Biochemist: The target is an RNA-binding S4 domain-containing protein from a candidate division Zixibacteria bacterium, possibly just one domain of it: MRLDDFLSTVGLIKRRTVAKEMALGGLIKINNNRAKPAHDVKVGDIISISGSHPVTVEITAVPTGNVSKEARSSYFKIV

The starting binder is a nanobody: EVQLVESGGGLVQPGGSLRLSCAASGFTISNDFMSWVRQAPGKGLEWIGRIFISGGTEYNPSLKSLVTISRDNSKNTLYLQMNSLRAEDTATYYCARENVYKYPSDDDFDIWGQGTTVTVSS

A model of the two together, with the target as the first chain:
């Protein structure tokens, strides 16, 4: 699953286009490396989102379809 | 402290032009999506447009030909250029930082300026 898709699907970022813009702007890292929007994510990846309200998460599951509002937090933990 | 401060409002005649400024402090404006929003007396909020992290812009279709949003990253400042002003453009104009996160809150904006008032009158 693409990084920009993951971020929007699990509800970390509101929209895929916002996540894409953030990644292209250098605001998103995976395992301390700058990540492209199209980067395939995996369980155990550490995503760092920088900018005005920074957050760091670990991927605990990668969705295969739509994610319900109640299930979103089962795909990552804040580290 | 994160802060947005608008300036440049005032009295302008119909058909005139005005440029509003929004000075940001406590964060780097080019790392965020920024919007201009206005509120006419006794009315609700009306979104004017946004500038993307990339510097691209998007506008409310009803205002598209009247406004231009830009920024100066060296001054950490957002601008709104307004042209061909009419009495109906009389409002308080706000800049706001877009909230990009869904969790814990999905509010559209997380920081607002105090507003600057524009009055279009003869």
């Amino acid at each position: 699953m693409r990084l920009d898709d993951f971020l929007s699907t699990v509800g970390l970022i509101k929209r895929r286009t916002v996540a894409k813009e953030m990644a292209l702007g250098g605001l998103i890292k995976i395992n301390n490396n700058r990540a492209k929007p199209a980067h395939d994510v995996k369980v155990g990846d550490i995503i760092s989102i920088s900018g005005s309200h920074p957050v760091t998460v670990e991927i605990t599951a990668v969705p295969t379809g739509n994610v319900s509002k109640e299930a979103r937090s089962s795909y990552f933990k804040i580290v | 402290e994160v802060q947005l401060v608008e300036s440049g409002g005032g009295l302008v005649q119909p058909g005139g032009s005005l440029r509003l400024s929004c000075a940001a402090s406590g964060f780097t404006i080019s790392n965020d999506f920024m919007s201009w929003v206005r509120q006419a007396p006794g009315k609700g909020l009306e979104w004017i447009g946004r500038i993307f992290i990339s510097g691209g812009t998007e506008y409310n279709p009803s205002l598209k030909s009247l406004v231009t949003i830009s920024r100066d990253n060296s001054k950490n400042t957002l601008y709104l250029q307004m042209n061909s002003l009419r009495a109906e453009d009389t409002a308080t104009y706000y800049c706001a930082r877009e909230n990009v996160y869904k969790y814990p809150s999905d509010d559209d904006f997380d920081i607002w300026g105090q507003g600057t008032t524009v009055t279009v009158s003869s």

Where does it sit?

Structural biologist: Across a target helix bearing Val18, Glu21 and Met22, and the target loops from Gly11 to Arg15 and Ser50 to His53. The target's Lys69 and Arg72 lie on a helix nearby. Numbering is sequential along each chain, with no antibody scheme. All structures and binding effects here are computed, and none is measured.

Biochemist: Take p.Lys102Asp, in CDR3. The lysine rests on target Gly11, makes a backbone-to-backbone hydrogen bond with target Leu12, and lies near the like-charged target Arg72. What is the net effect?

Structural biologist: A predicted net loss in binding, so the starting design remains the parent, the best design so far. The mutant has no reliable pose to explain why. An acid near an arginine sounds attractive, but that is evidently not enough.

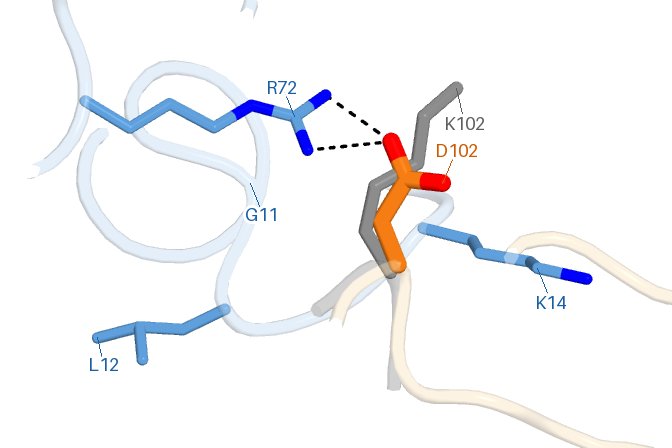
The p.Lys102Asp swap, with the old side chain gray, the new one orange, and target Gly11, Leu12, Lys14 and Arg72 blue. Here and below, any dashes link polar atoms that lie close in one sampled model; only those that persist from model to model count as bonds in the text.

Biochemist: Binder Val100 pairs its backbone with that of target Lys14 and touches target Val18 and Met22. How would p.Val100Gln change engagement?

Structural biologist: It greatly weakens predicted engagement. No dependable pose emerges, though I suspect a polar amide is poorly suited to that greasy patch.

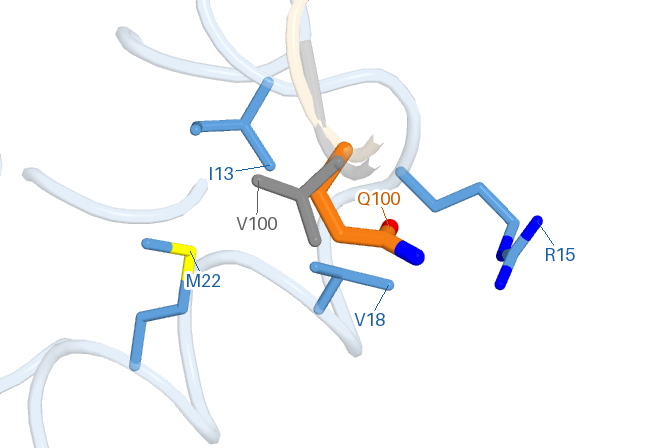
The p.Val100Gln swap beside target Ile13, Arg15, Val18 and Met22.

Biochemist: Binder Tyr103 only grazes target Gly11. Does p.Tyr103Ser improve, impair or maintain binding?

Structural biologist: It is expected to impair it severely. The mutant cannot be placed with confidence, and the tyrosine's one faint contact doesn't explain so large a loss.

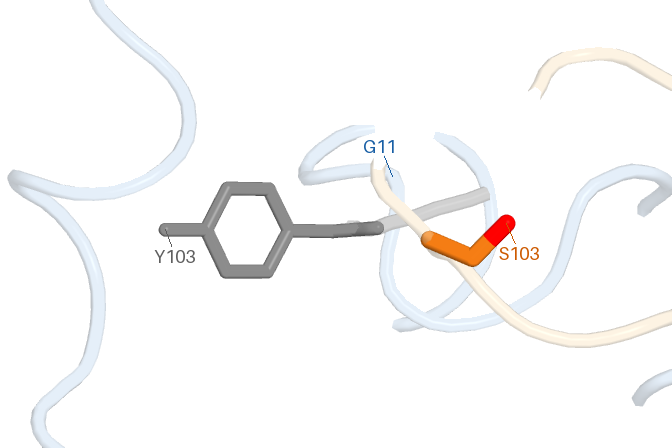
The p.Tyr103Ser swap beside target Gly11.

Biochemist: In CDR2, Ser54 hydrogen-bonds to target Glu21 through both backbone and side chain. What does p.Ser54Leu do?

Structural biologist: It strengthens predicted binding, and this mutant becomes the parent. Leucine keeps the backbone bond and lies against target Glu21 and Leu24. Binder Ile53 also gains packing and a backbone hydrogen bond with that glutamate. The added contact with the helix probably outweighs the lost hydroxyl bond, which has to compete with water.

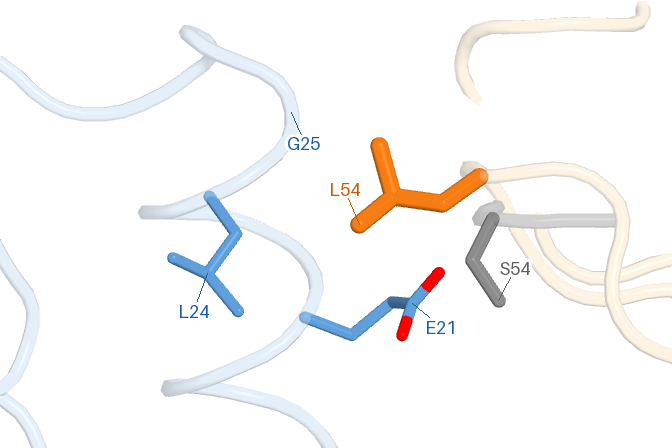
The p.Ser54Leu swap beside target Glu21, Leu24 and Gly25.

Biochemist: Phe33 in CDR1 leans on target Val18 and Glu21. Before I put p.Phe33Met on the order sheet, does it help or hurt?

Structural biologist: Predicted binding suffers badly. Methionine still reaches target Val18 but loses Glu21. A slim, flexible chain probably cannot cover the helix as the broad ring does.

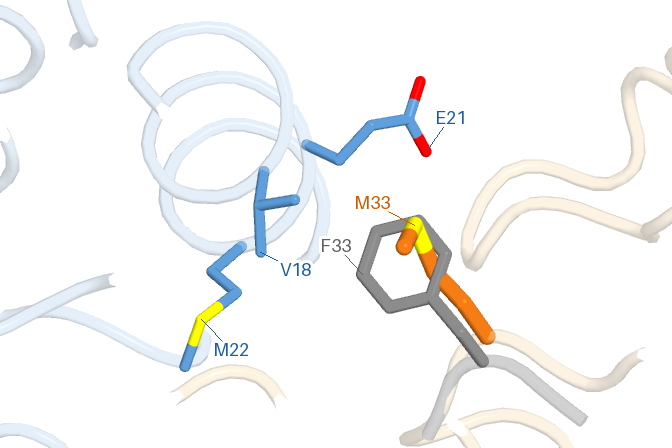
The p.Phe33Met swap beside target Val18, Glu21 and Met22.

Biochemist: In this parent, binder Lys102 lies against target Gly11 and Lys14. Where does p.Lys102Glu stand?

Structural biologist: Far behind the parent in predicted binding. Glutamate keeps both contacts and even forms a salt bridge with target Arg72. However, binder Tyr103 loses its packing against target Gly11 and Lys69, as does binder Ile53 against target Glu21. The new charge pair seems not to repay those losses.

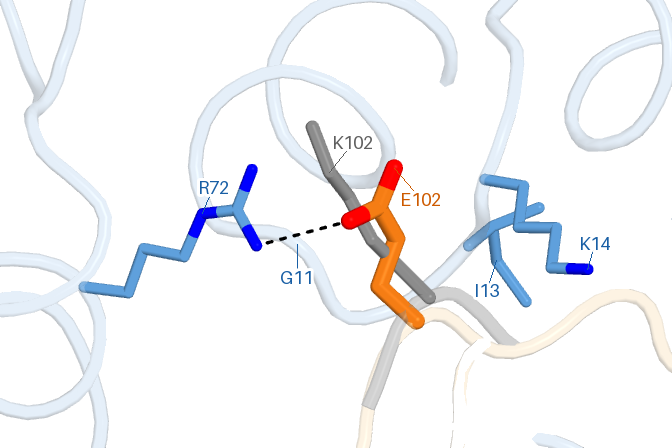
The p.Lys102Glu swap beside target Gly11, Ile13, Lys14 and Arg72.

Biochemist: Arg97 in CDR3 hydrogen-bonds to target Ser52. What is the net effect of p.Arg97Tyr?

Structural biologist: A large computed loss, with no trustworthy pose. A rigid ring may be unable to reproduce arginine's reach and bonding geometry toward that loop.

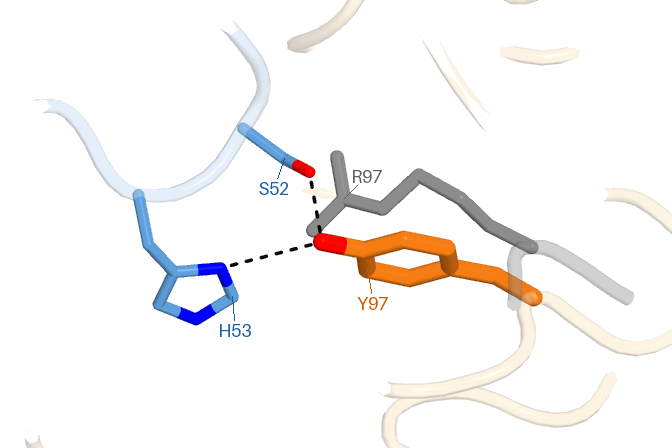
The p.Arg97Tyr swap beside target Ser52 and His53.

Biochemist: Binder Leu54 touches target Glu21 and Leu24, with a backbone bond to the glutamate. How would p.Leu54His change engagement?

Structural biologist: It weakens modelled engagement. Histidine still touches target Leu24, and hydrogen-bonds to target Glu21 and the backbone of target Gly25. But binder positions 53 and 54 both lose their backbone bonds and packing with the glutamate. That snug arrangement appears to be worth more than new side-chain bonds.

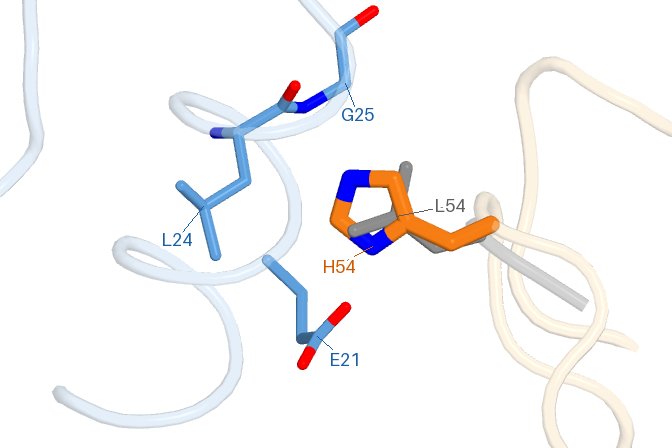
The p.Leu54His swap beside target Glu21, Leu24 and Gly25.

Biochemist: In the current parent, binder Tyr103 nestles against target Gly11, Lys69 and Arg72. What is your estimate for p.Tyr103Ile?

Structural biologist: It is predicted to impair binding. Isoleucine merely brushes target Gly11, and binder Lys102 ends up near the like charge of target Arg72. The shorter, branched side chain probably cannot span the gap from loop to helix.

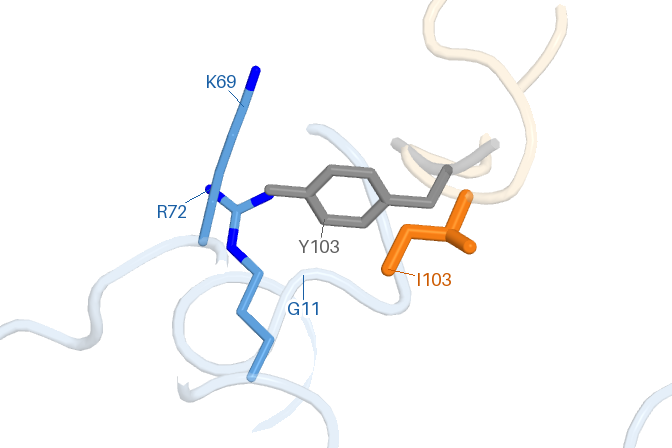
The p.Tyr103Ile swap beside target Gly11, Lys69 and Arg72.

Biochemist: Phe27 in CDR1 makes only glancing contact with target Ser52. What does p.Phe27Val do?

Structural biologist: It weakens predicted binding. Valine makes the same faint contact, but binder Asp32 loses its hydrogen bond to target Ser52. The ring may support the shape of CDR1, positioning a neighbor while hardly meeting the target itself.

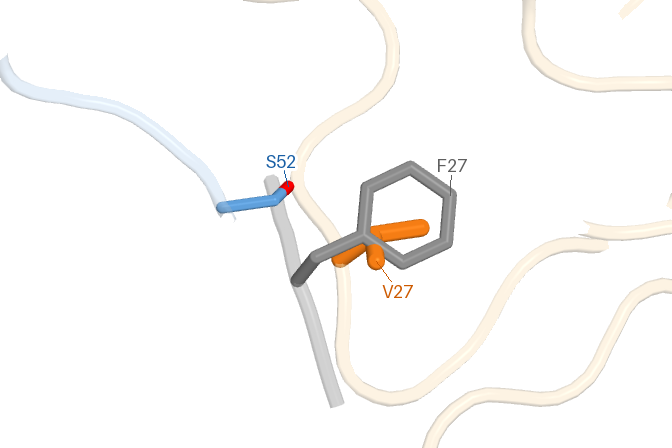
The p.Phe27Val swap beside target Ser52.

Biochemist: Back to binder Tyr103, against target Gly11, Lys69 and Arg72. Before I order p.Tyr103Trp, would it help or hurt?

Structural biologist: Binding is expected to suffer. Tryptophan only skims target Gly11, and binder Lys102 again sits close to target Arg72. Taken with serine and isoleucine, this suggests that tyrosine's particular shape, and perhaps its hydroxyl, matters more than bulk or aromaticity alone.

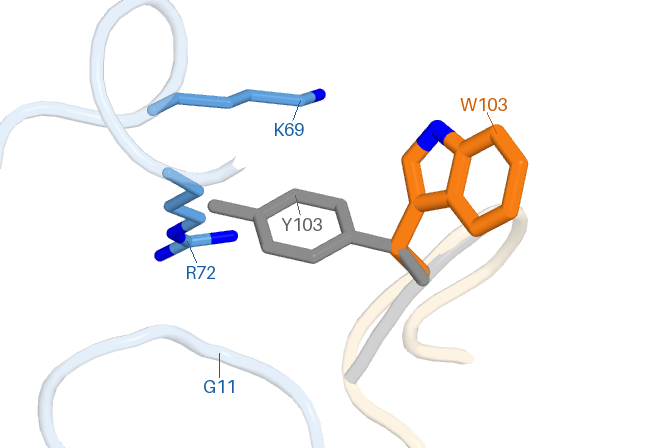
The p.Tyr103Trp swap beside target Gly11, Lys69 and Arg72.

Biochemist: Binder Val100 still has its backbone bond to target Lys14 and contacts with target Val18 and Met22. Where does p.Val100Leu stand?

Structural biologist: Ahead in predicted binding, so it becomes the parent, carrying p.Ser54Leu along. Leucine keeps the backbone bond and target Val18, but loses target Met22. Binder Asn99 and Tyr101 also lose hydrogen bonds, to target Lys14 and His53 respectively. The contacts don't explain the gain, although the contrast with glutamine suggests a preference for a nonpolar side chain.

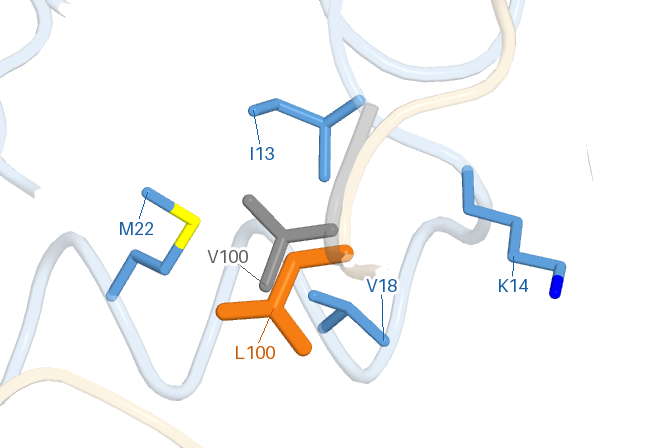
The p.Val100Leu swap beside target Ile13, Lys14, Val18 and Met22.

Biochemist: Asp106 in CDR3 hydrogen-bonds through its backbone to target Lys14. What is the net effect of p.Asp106Phe?

Structural biologist: A large predicted loss. Phenylalanine just grazes target Lys69. Target Lys14 loses that bond, another from the backbone of binder Asp107, and its salt bridge with binder Asp108, though it regains a bond from binder Asn99. The aspartate probably helps shape the loop around the lysine, so even a backbone contact can depend on the side chain.

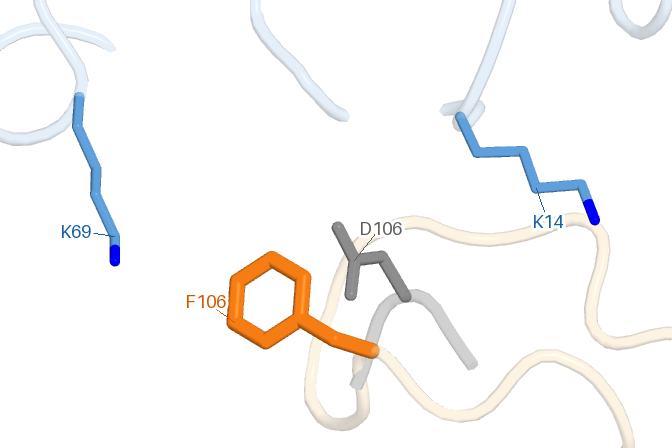
The p.Asp106Phe swap beside target Lys14 and Lys69.

Biochemist: Binder Lys102 now rests only on target Gly11. How would p.Lys102Val change engagement?

Structural biologist: It weakens computed engagement. Valine touches target Gly11 and Lys14, and some contacts appear elsewhere, but binder Tyr103 loses its packing with target Gly11, Lys69 and Arg72. Glutamate disturbs the same neighbor, so the lysine may serve partly to keep that tyrosine seated.

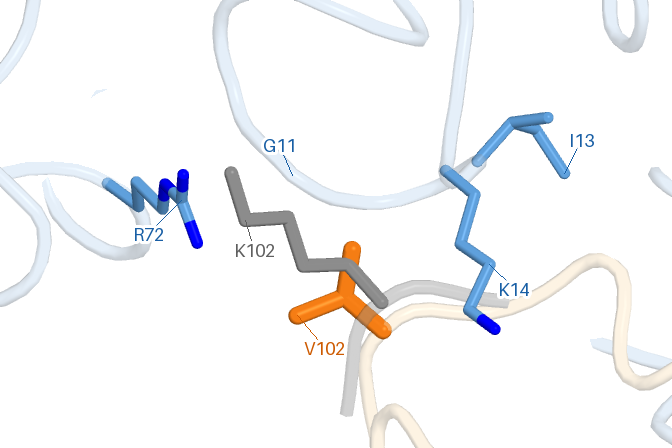
The p.Lys102Val swap beside target Gly11, Ile13, Lys14 and Arg72.

Biochemist: Binder Phe33 still covers target Val18 and Glu21. Does p.Phe33Leu improve, impair or maintain binding?

Structural biologist: It is predicted to impair it greatly. Like methionine, leucine retains only target Val18. The salt bridge between binder Asp108 and target Lys14 also disappears. Hydrophobicity alone seems no substitute for the flat ring.

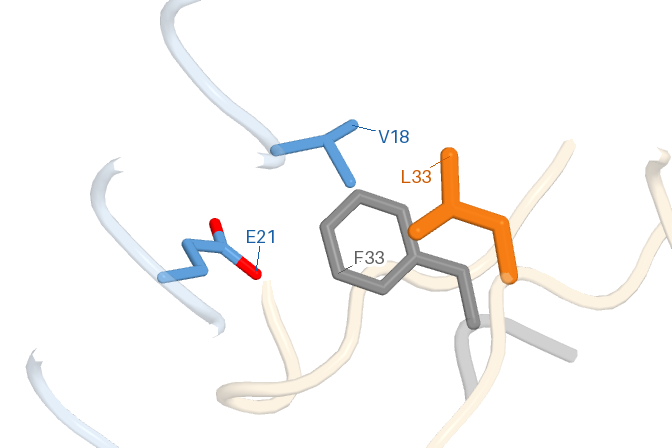
The p.Phe33Leu swap beside target Val18 and Glu21.

Biochemist: Phe52 in CDR2 lies against target Glu21. What does p.Phe52Lys do?

Structural biologist: It strengthens predicted binding, and the swap joins the parent. Lysine lies against the same glutamate. A positive charge near that acid plausibly helps, but no salt bridge is modelled, so the contacts alone don't settle it.

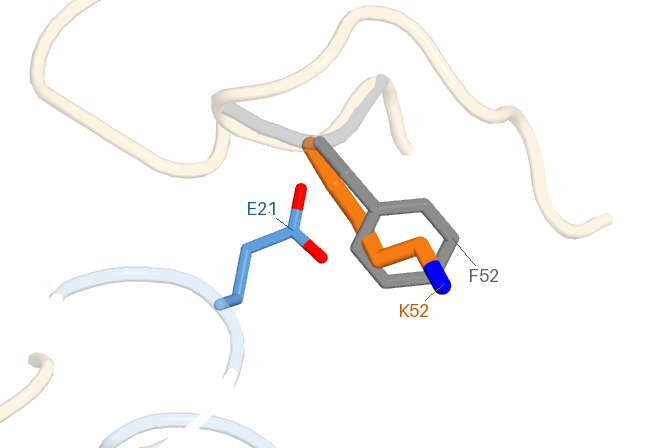
The p.Phe52Lys swap beside target Glu21.

Biochemist: Binder Ile53 touches target Glu21 and Met22, and its backbone bonds to the glutamate. Before I order p.Ile53Glu, does it help or hurt?

Structural biologist: Predicted binding suffers heavily. Without a credible pose, I can only infer that an acid sits badly beside another acid and a nonpolar methionine.

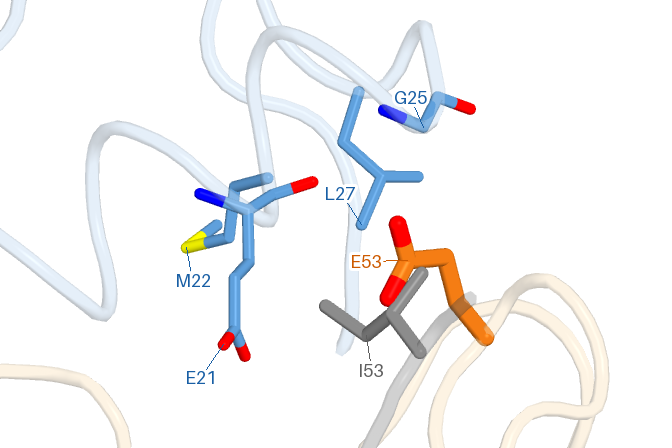
The p.Ile53Glu swap beside target Glu21, Met22, Gly25 and Leu27.

Biochemist: And p.Ile53Phe, replacing that same isoleucine against target Glu21 and Met22? Where does it stand?

Structural biologist: Far behind the parent in the prediction. Its placement is uncertain too. The ring may be too large or the wrong shape for a spot that suits a compact, branched side chain.

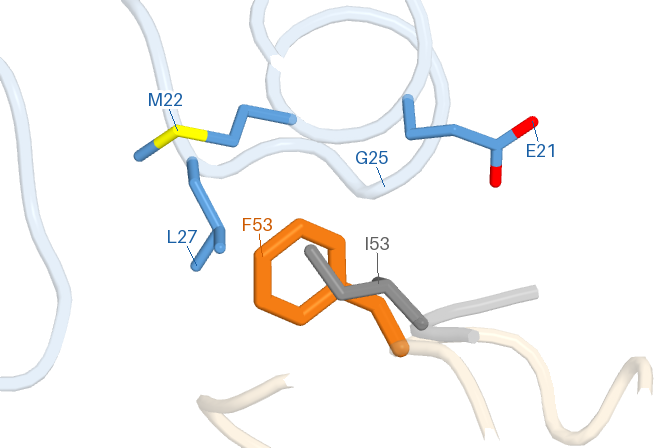
The p.Ile53Phe swap beside target Glu21, Met22, Gly25 and Leu27.

Biochemist: Which design is best overall?

Structural biologist: The one carrying p.Phe52Lys + p.Ser54Leu + p.Val100Leu. Its predicted binding is far better than the starting design's, and its interface is modelled with confidence. Its sequence is: EVQLVESGGGLVQPGGSLRLSCAASGFTISNDFMSWVRQAPGKGLEWIGRIKILGGTEYNPSLKSLVTISRDNSKNTLYLQMNSLRAEDTATYYCARENLYKYPSDDDFDIWGQGTTVTVSS

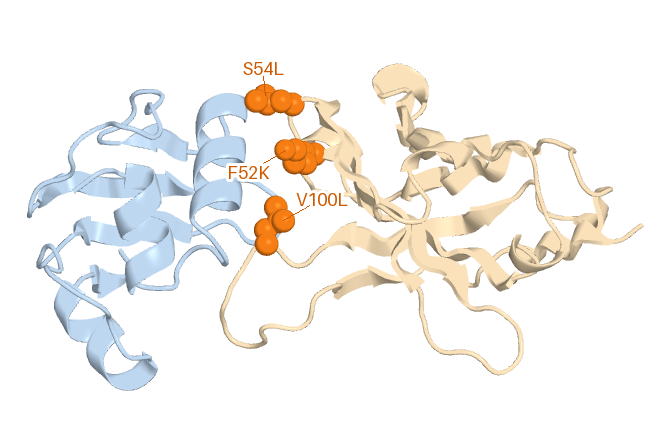
The whole final complex, with the target pale blue, the binder pale orange, and the side chains that differ from the start as orange spheres.

Biochemist: So what does this target want from a binder?

Structural biologist: The predictions favor well-fitted nonpolar side chains along the target helix from Val18 to Leu24. On the binder, that means phenylalanine at 33, isoleucine at 53 and leucines at 54 and 100. Around target Glu21, they favor backbone hydrogen bonds from binder positions 53 and 54, with lysine at 52 alongside.

At the target's loops, they favor keeping binder Asp106, Asp107 and Asp108 around target Lys14, and binder Asp32 and Arg97 bonded to target Ser52, perhaps with support from binder Phe27. Binder Lys102 and Tyr103 are preferred beside target Gly11, with the tyrosine reaching target Lys69 and Arg72.

On the binder, they disfavor acids at 53 or 102, valine at 102, glutamine at 100, new rings at 53, 54, 97 or 106, and the replacements tried for the rings at 27, 33 and 103. Above all, they favor preserving the fit of neighboring residues over adding a salt bridge or hydrogen bond at its expense.